A minibinder series against the ChsH2 C-terminal OB-fold domain-containing protein

The target is a bacterial ChsH2 C-terminal OB-fold domain-containing protein, or one domain of it: MKMELNIYAYKCKRCGHIHYPYKTICKNCGENDHNEFDIVPLPKKGKLLTYTTLYNPPSDYEVPTLALGIVELEGGHRITGQLNIKNPKIGMNVEGKVEVVRKEAYNKHLGMVFYQA

The starting design is a minibinder of 63 residues: GLRDEFYTDMDIRKFKKNKIYYAKFVDEKGNTYDLEGVRDKGNVIIFKDKDVTVIVHFIFLNQ

This is the structural model for those sequences.
Amino acid sequence: MKMELNIYAYKCKRCGHIHYPYKTICKNCGENDHNEFDIVPLPKKGKLLTYTTLYNPPSDYEVPTLALGIVELEGGHRITGQLNIKNPKIGMNVEGKVEVVRKEAYNKHLGMVFYQA
Amino acid sequence: GLRDEFYTDMDIRKFKKNKIYYAKFVDEKGNTYDLEGVRDKGNVIIFKDKDVTVIVHFIFLNQ
């Protein structure tokens, strides 16, 4: 059984624009008061817009190549995450899971990993 | 030229400053670019060729 986790984003109360990571000023309407942002769970379903394959990743990732993608999530927000998709295609429907993407001796690092939906 | 920026949860500390990284970037139109990346100041790797620059920003989710 895997624990289901969320990554959180910042929604501007003034115009509804969602930011990840946090910005000091809303890019859509200019709001700059931190009290005018809500913390919301980042949507996990989306559409693959672009992807990149790193051919010589650090050995700590224990893979010969490492794939990353930019995903347009439901609601229009774009996020980068790792891809666990054998043959990615632009426009493919994907669903993210927050997983341990890298381990050090005492530390686990969480990240979004996208799968074919 | 094309300029773009990405954010990643990979750990910048695992990337060496004196090493060239090789990546294939596929843009939204399906065009491919074979780029060379070098770690730079500000927790980034700058992937570029003569016409394309892609800046990858490294963020940490758990520190």

The site consists largely of target strands and a loop running from Tyr55 to Tyr61. The binder's second strand pairs with the target backbone, Tyr22, Lys24 and Val26 bonding to target Tyr55, Thr53 and Tyr51, respectively. Its first strand places Phe6 against target Ile70, and the loop between these strands brings Met10, Lys14 and Phe15 to the surface around target Pro58 and Tyr61.

All structures and changes in binding described here come from computation, not measurement. Each design is compared with the baseline, the best design up to that point.

1. Should N62H be made, recognition of the target is predicted to continue essentially unaltered. Position 62 lies in a loop at the binder's C-terminus, where neither asparagine nor histidine keeps a lasting contact with the target. The starting design remains the baseline.

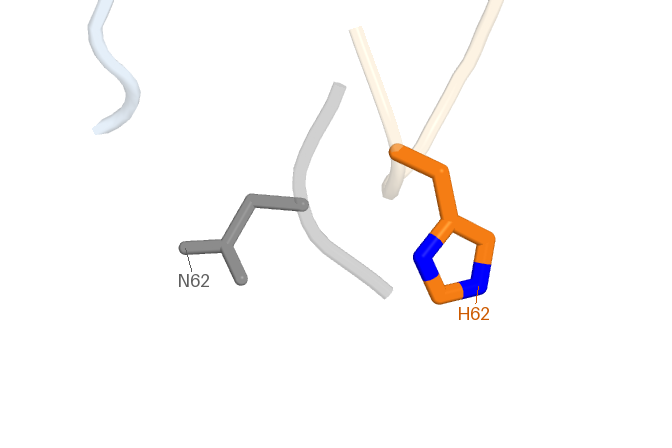
The N62H site, with the old side chain gray and the new one orange; target residues, blue in the close-ups, are too distant to appear here. Dashes in these pictures mark polar contacts in a single prediction; the text follows the consensus of the predictions, so the two can differ.

2. When E5D is modeled, the complex is stabilized. Glu5, in the first strand, has no persistent partner, and the shorter aspartate only grazes target Ile70 and Thr80. Its neighbor Phe6, however, gains packing against target Tyr51, Thr52 and Leu68, suggesting that the benefit comes from a better seated ring. Binder Lys14 loses both a salt bridge to target Glu104 and a close approach to the like-charged Arg102. E5D enters the baseline.

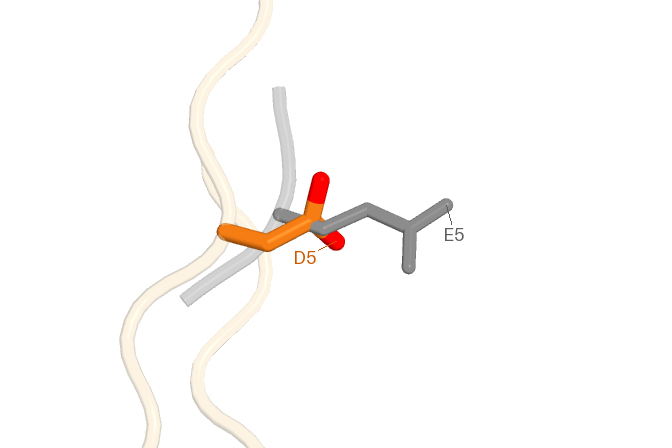
The E5D site, with no target residue near enough to draw.

3. Binding is evaluated for F6Q with Y22M, which together greatly hurt predicted binding. In the baseline, Phe6 lies among target Tyr51, Thr52, Leu68, Gly69, Ile70 and Thr80, while Tyr22 rests on target Tyr55. The variant cannot be placed reliably. Loss of aromatic packing is a likely cause, although the two mutations cannot be judged separately. Neither is kept.

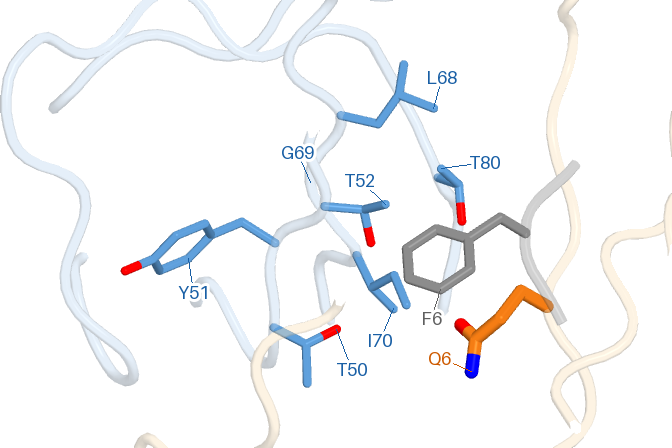
F6Q among target residues including Tyr51, Thr52, Leu68 and Ile70.

4. If the binder undergoes A23Y, its complex is expected to form far less readily. Ala23 sits in the pairing strand, lightly touching target residues Thr52 through Tyr55. No dependable arrangement emerges with tyrosine, whose ring probably needs more room than the paired strands allow. Alanine stays.

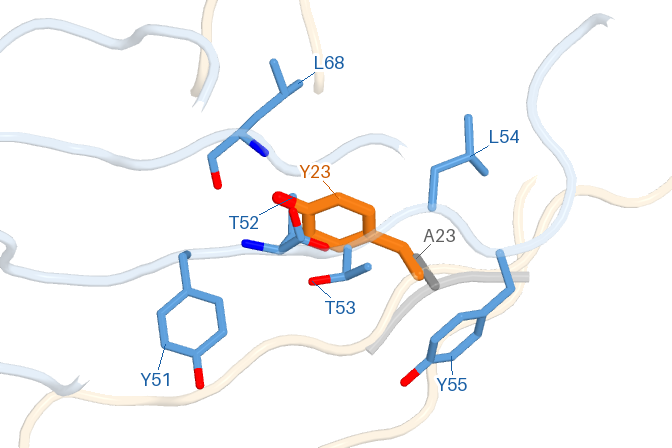
A23Y overlaid on the baseline complex, beside target Tyr51 through Tyr55 and Leu68.

5. Should Y7L and Y22V be made together, recognition is predicted to deteriorate. Binder Tyr7 lies against target Pro21 and makes a backbone hydrogen bond to Thr80; binder Tyr22 both pairs with and leans on target Tyr55. The variant's position is uncertain. Smaller aliphatic side chains could preserve backbone bonds but may cover these surfaces less well, and either mutation could be responsible. The baseline is unchanged.

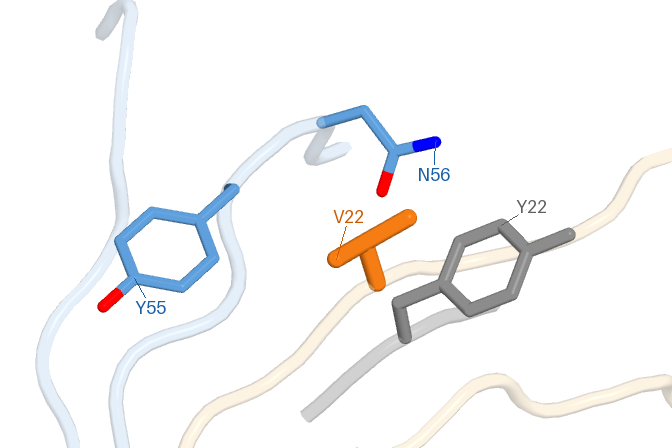
Y22V beside target Tyr55 and Asn56.

6. When M10Q is modeled, the complex is strongly destabilized. Met10 reaches from a binder loop to a hydrophobic patch formed by target Tyr61, Leu66 and Leu68. Glutamine has a similar length, but its amide is costly to bury without hydrogen-bond partners. This plausibly explains the result, though no trustworthy structure is available to confirm it. Methionine is retained.

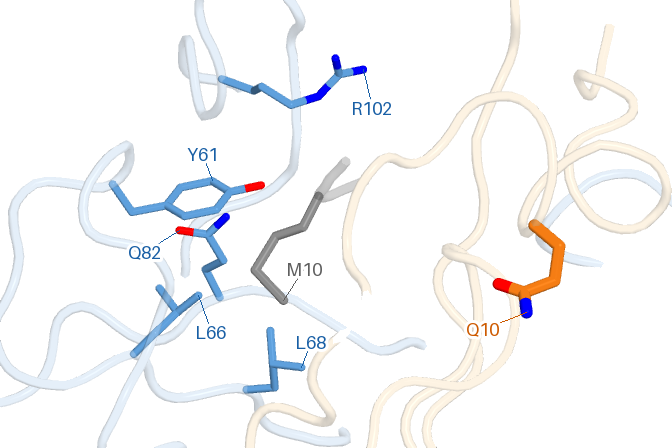
M10Q overlaid on the baseline complex, with target Tyr61, Leu66, Leu68, Gln82 and Arg102.

7. Binding is computed for V26L, which hurts it severely. Val26 pairs with the backbone of target Tyr51 and fits against that residue and Ile90. The leucine variant has no well-defined placement. Since both side chains are hydrophobic, the difference probably lies in shape: valine is shorter, and its branched beta carbon suits a strand. The mutation is dropped.

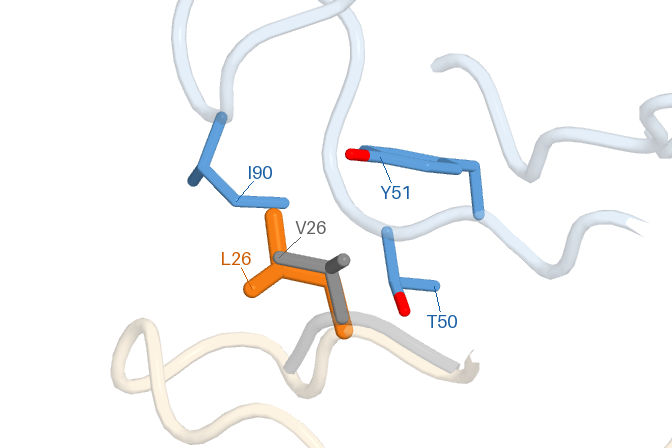
V26L near target Thr50, Tyr51 and Ile90.

8. If the binder undergoes R13L and K24T, the complex is predicted to form more readily. Arg13, in a loop, forms a salt bridge with target Glu104 but also lies near the positive Arg102; leucine has neither interaction. In the second strand, Thr24 preserves the lysine's contacts with target Thr53 and Tyr55 and adds a backbone hydrogen bond to Thr52. Reduced repulsion, firmer strand pairing or both may account for the gain. Both mutations join the baseline.

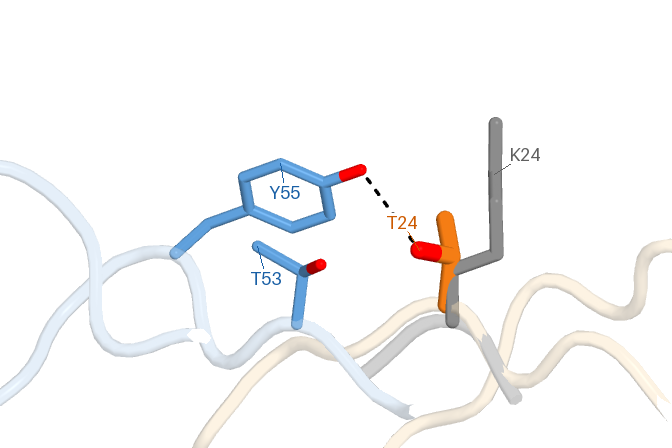
K24T beside target Thr53 and Tyr55.

9. Should F6H be made, recognition is expected to deteriorate sharply. Phe6 contacts target Thr50 through Thr52, Leu68 through Ile70, and Thr80, whereas histidine retains only Ile70. Binder Thr8, Phe15 and Tyr21 also lose packing. A smaller, more polar ring apparently cannot fill this pocket, a reading consistent with the earlier design containing F6Q. Phenylalanine stays.

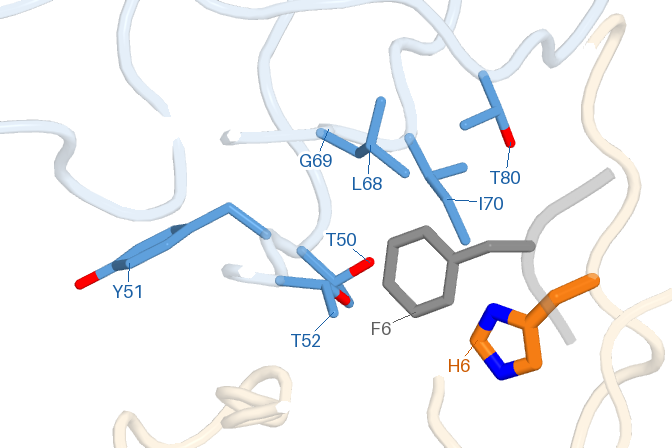
F6H surrounded by target Thr50 through Thr52, Leu68 through Ile70, and Thr80.

10. When E28K and L61Y are modeled together, the complex is greatly destabilized. Both positions lie in binder loops. Glu28 rests against target Thr50, while lysine merely brushes Ile90. Leu61 lightly touches target Arg102 and His109, while tyrosine settles against Tyr20 and Pro21. Meanwhile, binder Phe6 loses target Tyr51 and Thr80. Either the charge reversal or the new ring may disturb its seating, and neither mutation is carried forward.

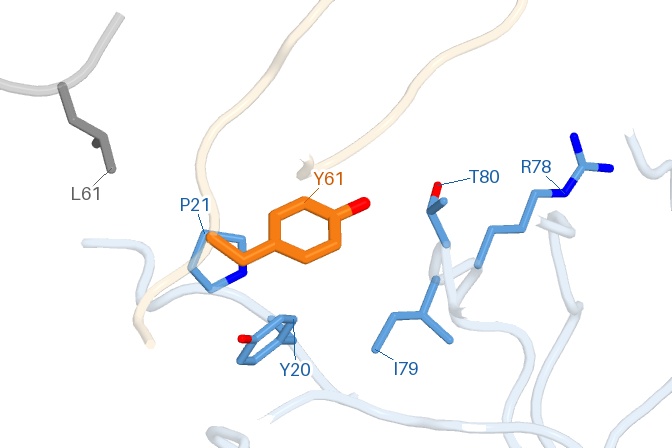
L61Y with the old binder superimposed, near target Tyr20, Pro21 and Arg78 through Thr80.

11. Binding is evaluated for D4S, which does considerable harm to predicted affinity. Asp4, in the first strand, only skims target Thr50, and serine makes no sustained contact. So small a local change hardly explains the result. The effect may be indirect, since binder Phe6 loses its packing against target Thr50, Tyr51 and Thr80. The baseline stands.

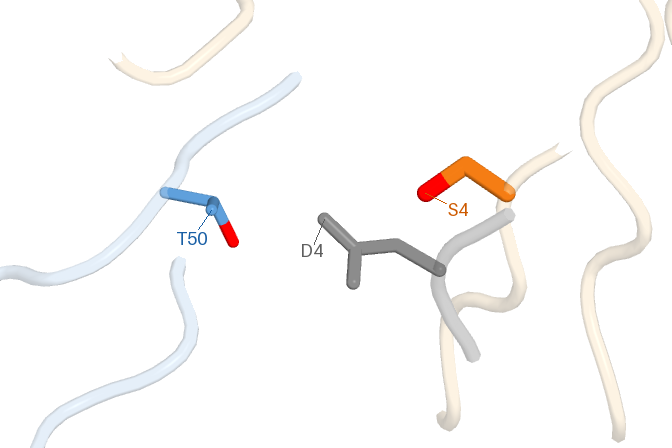
D4S beside target Thr50.

12. If the binder undergoes D9L and G30F, its complex is expected to form much less readily. Asp9, in a loop, makes glancing contact with target Leu110 and Gly111, as Gly30 in the third strand does with target Ile90. Both replacements add hydrophobic bulk, but the variant cannot be positioned with confidence, and these faint contacts do not identify a cause. Both are set aside.

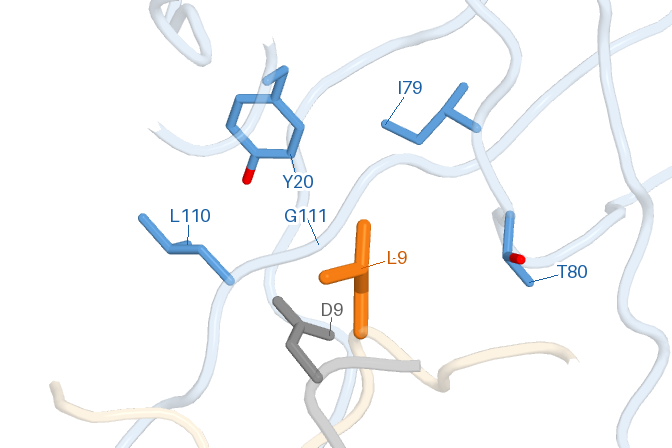
D9L overlaid on the baseline complex, with target Tyr20, Ile79, Thr80, Leu110 and Gly111.

13. Should F58Y be made, predicted recognition deteriorates greatly. Neither ring at this loop position holds a steady contact with the target, although binder Tyr21 loses its packing against target Asn56. The contacts leave the large cost of an added hydroxyl unexplained. Phe58 is retained.

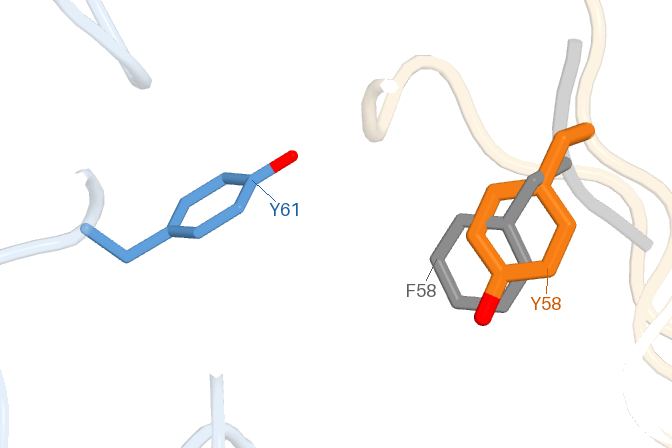
F58Y near target Tyr61.

14. When V26T is modeled, the complex is destabilized. Threonine resembles valine in shape, preserves the contacts with target Tyr51 and Ile90, and adds a backbone hydrogen bond to Thr50. However, binder Thr24 loses its bond to target Thr52, and a hydroxyl now replaces a methyl group in a largely nonpolar setting. Taken with the larger penalty for leucine, this suggests that position 26 needs both compactness and hydrophobicity. Valine stays.

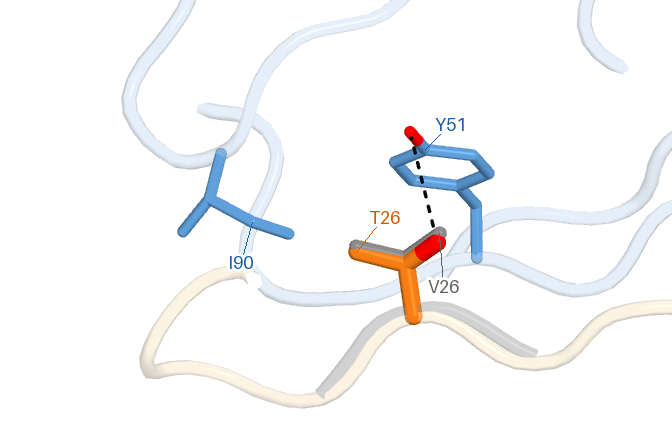
V26T beside target Tyr51 and Ile90.

15. Binding is computed for G30L, which hurts it. Leucine turns the glycine's marginal touch on target Ile90 into full packing, and binder Phe25 gains contact with target Thr52, but binder Tyr21 loses target Asn56. Added bulk at one end of the paired strand may loosen the other end. The baseline keeps glycine.

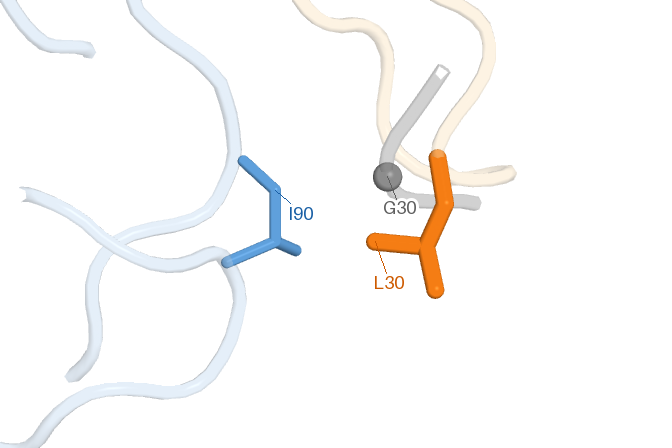
G30L beside target Ile90.

16. If the binder undergoes D4V, the complex is predicted to form more readily. Like aspartate, valine brushes target Thr50, and it also reaches Ile70. Elsewhere, binder Asp11 gains packing against target Arg102 and binder Phe15 against target Pro57, while Phe58 replaces Met10 as the partner of target Leu66. Given the result with serine, this position may need enough bulk to reach the target, with a nonpolar group preferred. D4V enters the baseline.

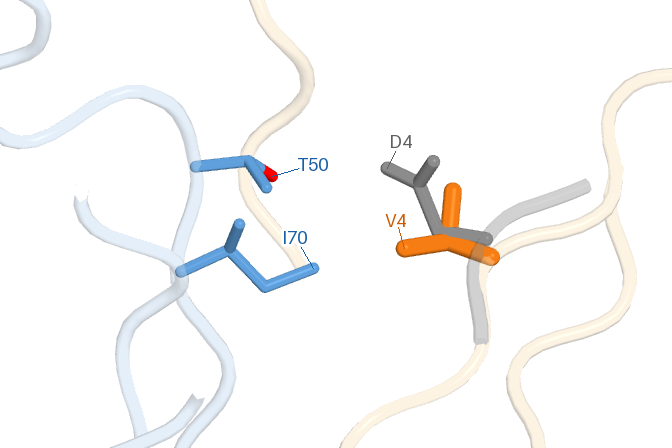
D4V near target Thr50 and Ile70.

17. Should V54E be made, recognition is expected to deteriorate severely. Val54, in the fifth strand, just reaches target Thr52, whereas glutamate has no lasting partner. The whole binder shifts: its Phe6 loses target Thr50, Tyr51 and Thr52, and its Asp9 meets target Tyr20 and Ile79. A charge here may disturb the binder's own packing or its approach to the target. The mutation is not kept.

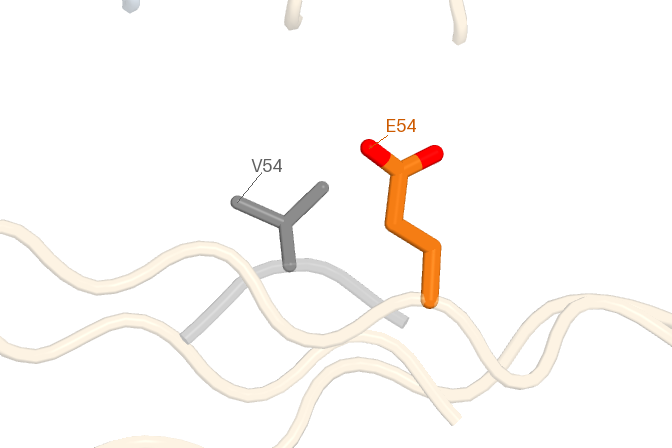
V54E with the old binder superimposed and no target residue near enough to draw.

The best design overall is design 16, which carries D4V, E5D, R13L and K24T. Its modeled interface is confidently placed, and it is predicted to bind far better than the starting design.

Its sequence is: GLRVDFYTDMDILKFKKNKIYYATFVDEKGNTYDLEGVRDKGNVIIFKDKDVTVIVHFIFLNQ

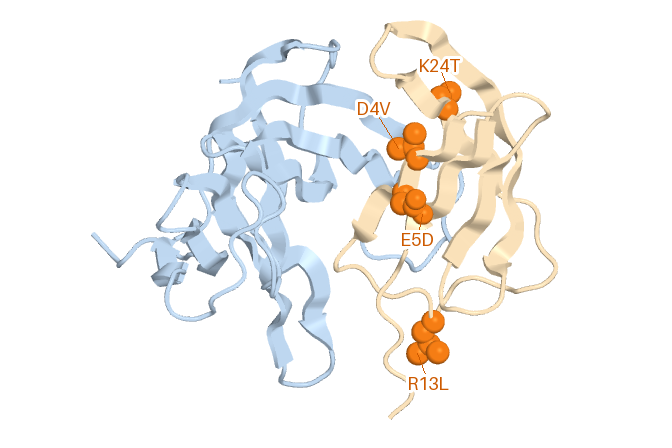
The final complex, with the target pale blue, the binder pale orange and the side chains that differ from the start shown as orange spheres.

The predictions favor a binder that pairs a strand with target Tyr51 through Tyr55 and seats a hydrophobic ring beside it. Binder positions 22, 24 and 26 supply the pairing. Position 26 prefers compact, nonpolar valine, and position 23 prefers alanine to a bulky ring. Tyr22 and Thr24 belong to the favored arrangement, although neither is tested alone. The ring is binder Phe6, lying among target Tyr51, Thr52, Leu68 and Ile70, and several unfavorable mutations elsewhere coincide with erosion of its packing. Just before it, valine at 4 and aspartate at 5 are preferred despite making little contact themselves.

In the following binder loop, the predictions favor methionine over a polar amide at 10, while Lys14 and Phe15 cover target Pro58 and Tyr61. An uncharged residue at 13 may help by avoiding repulsion from target Arg102. The changes to avoid are polar side chains at binder positions 6, 10 and 26, added bulk at 23, 26 and 30, serine at 4, glutamate at 54 and tyrosine at 58. A new contact appears worthwhile only when the strand pairing and the packing around it survive.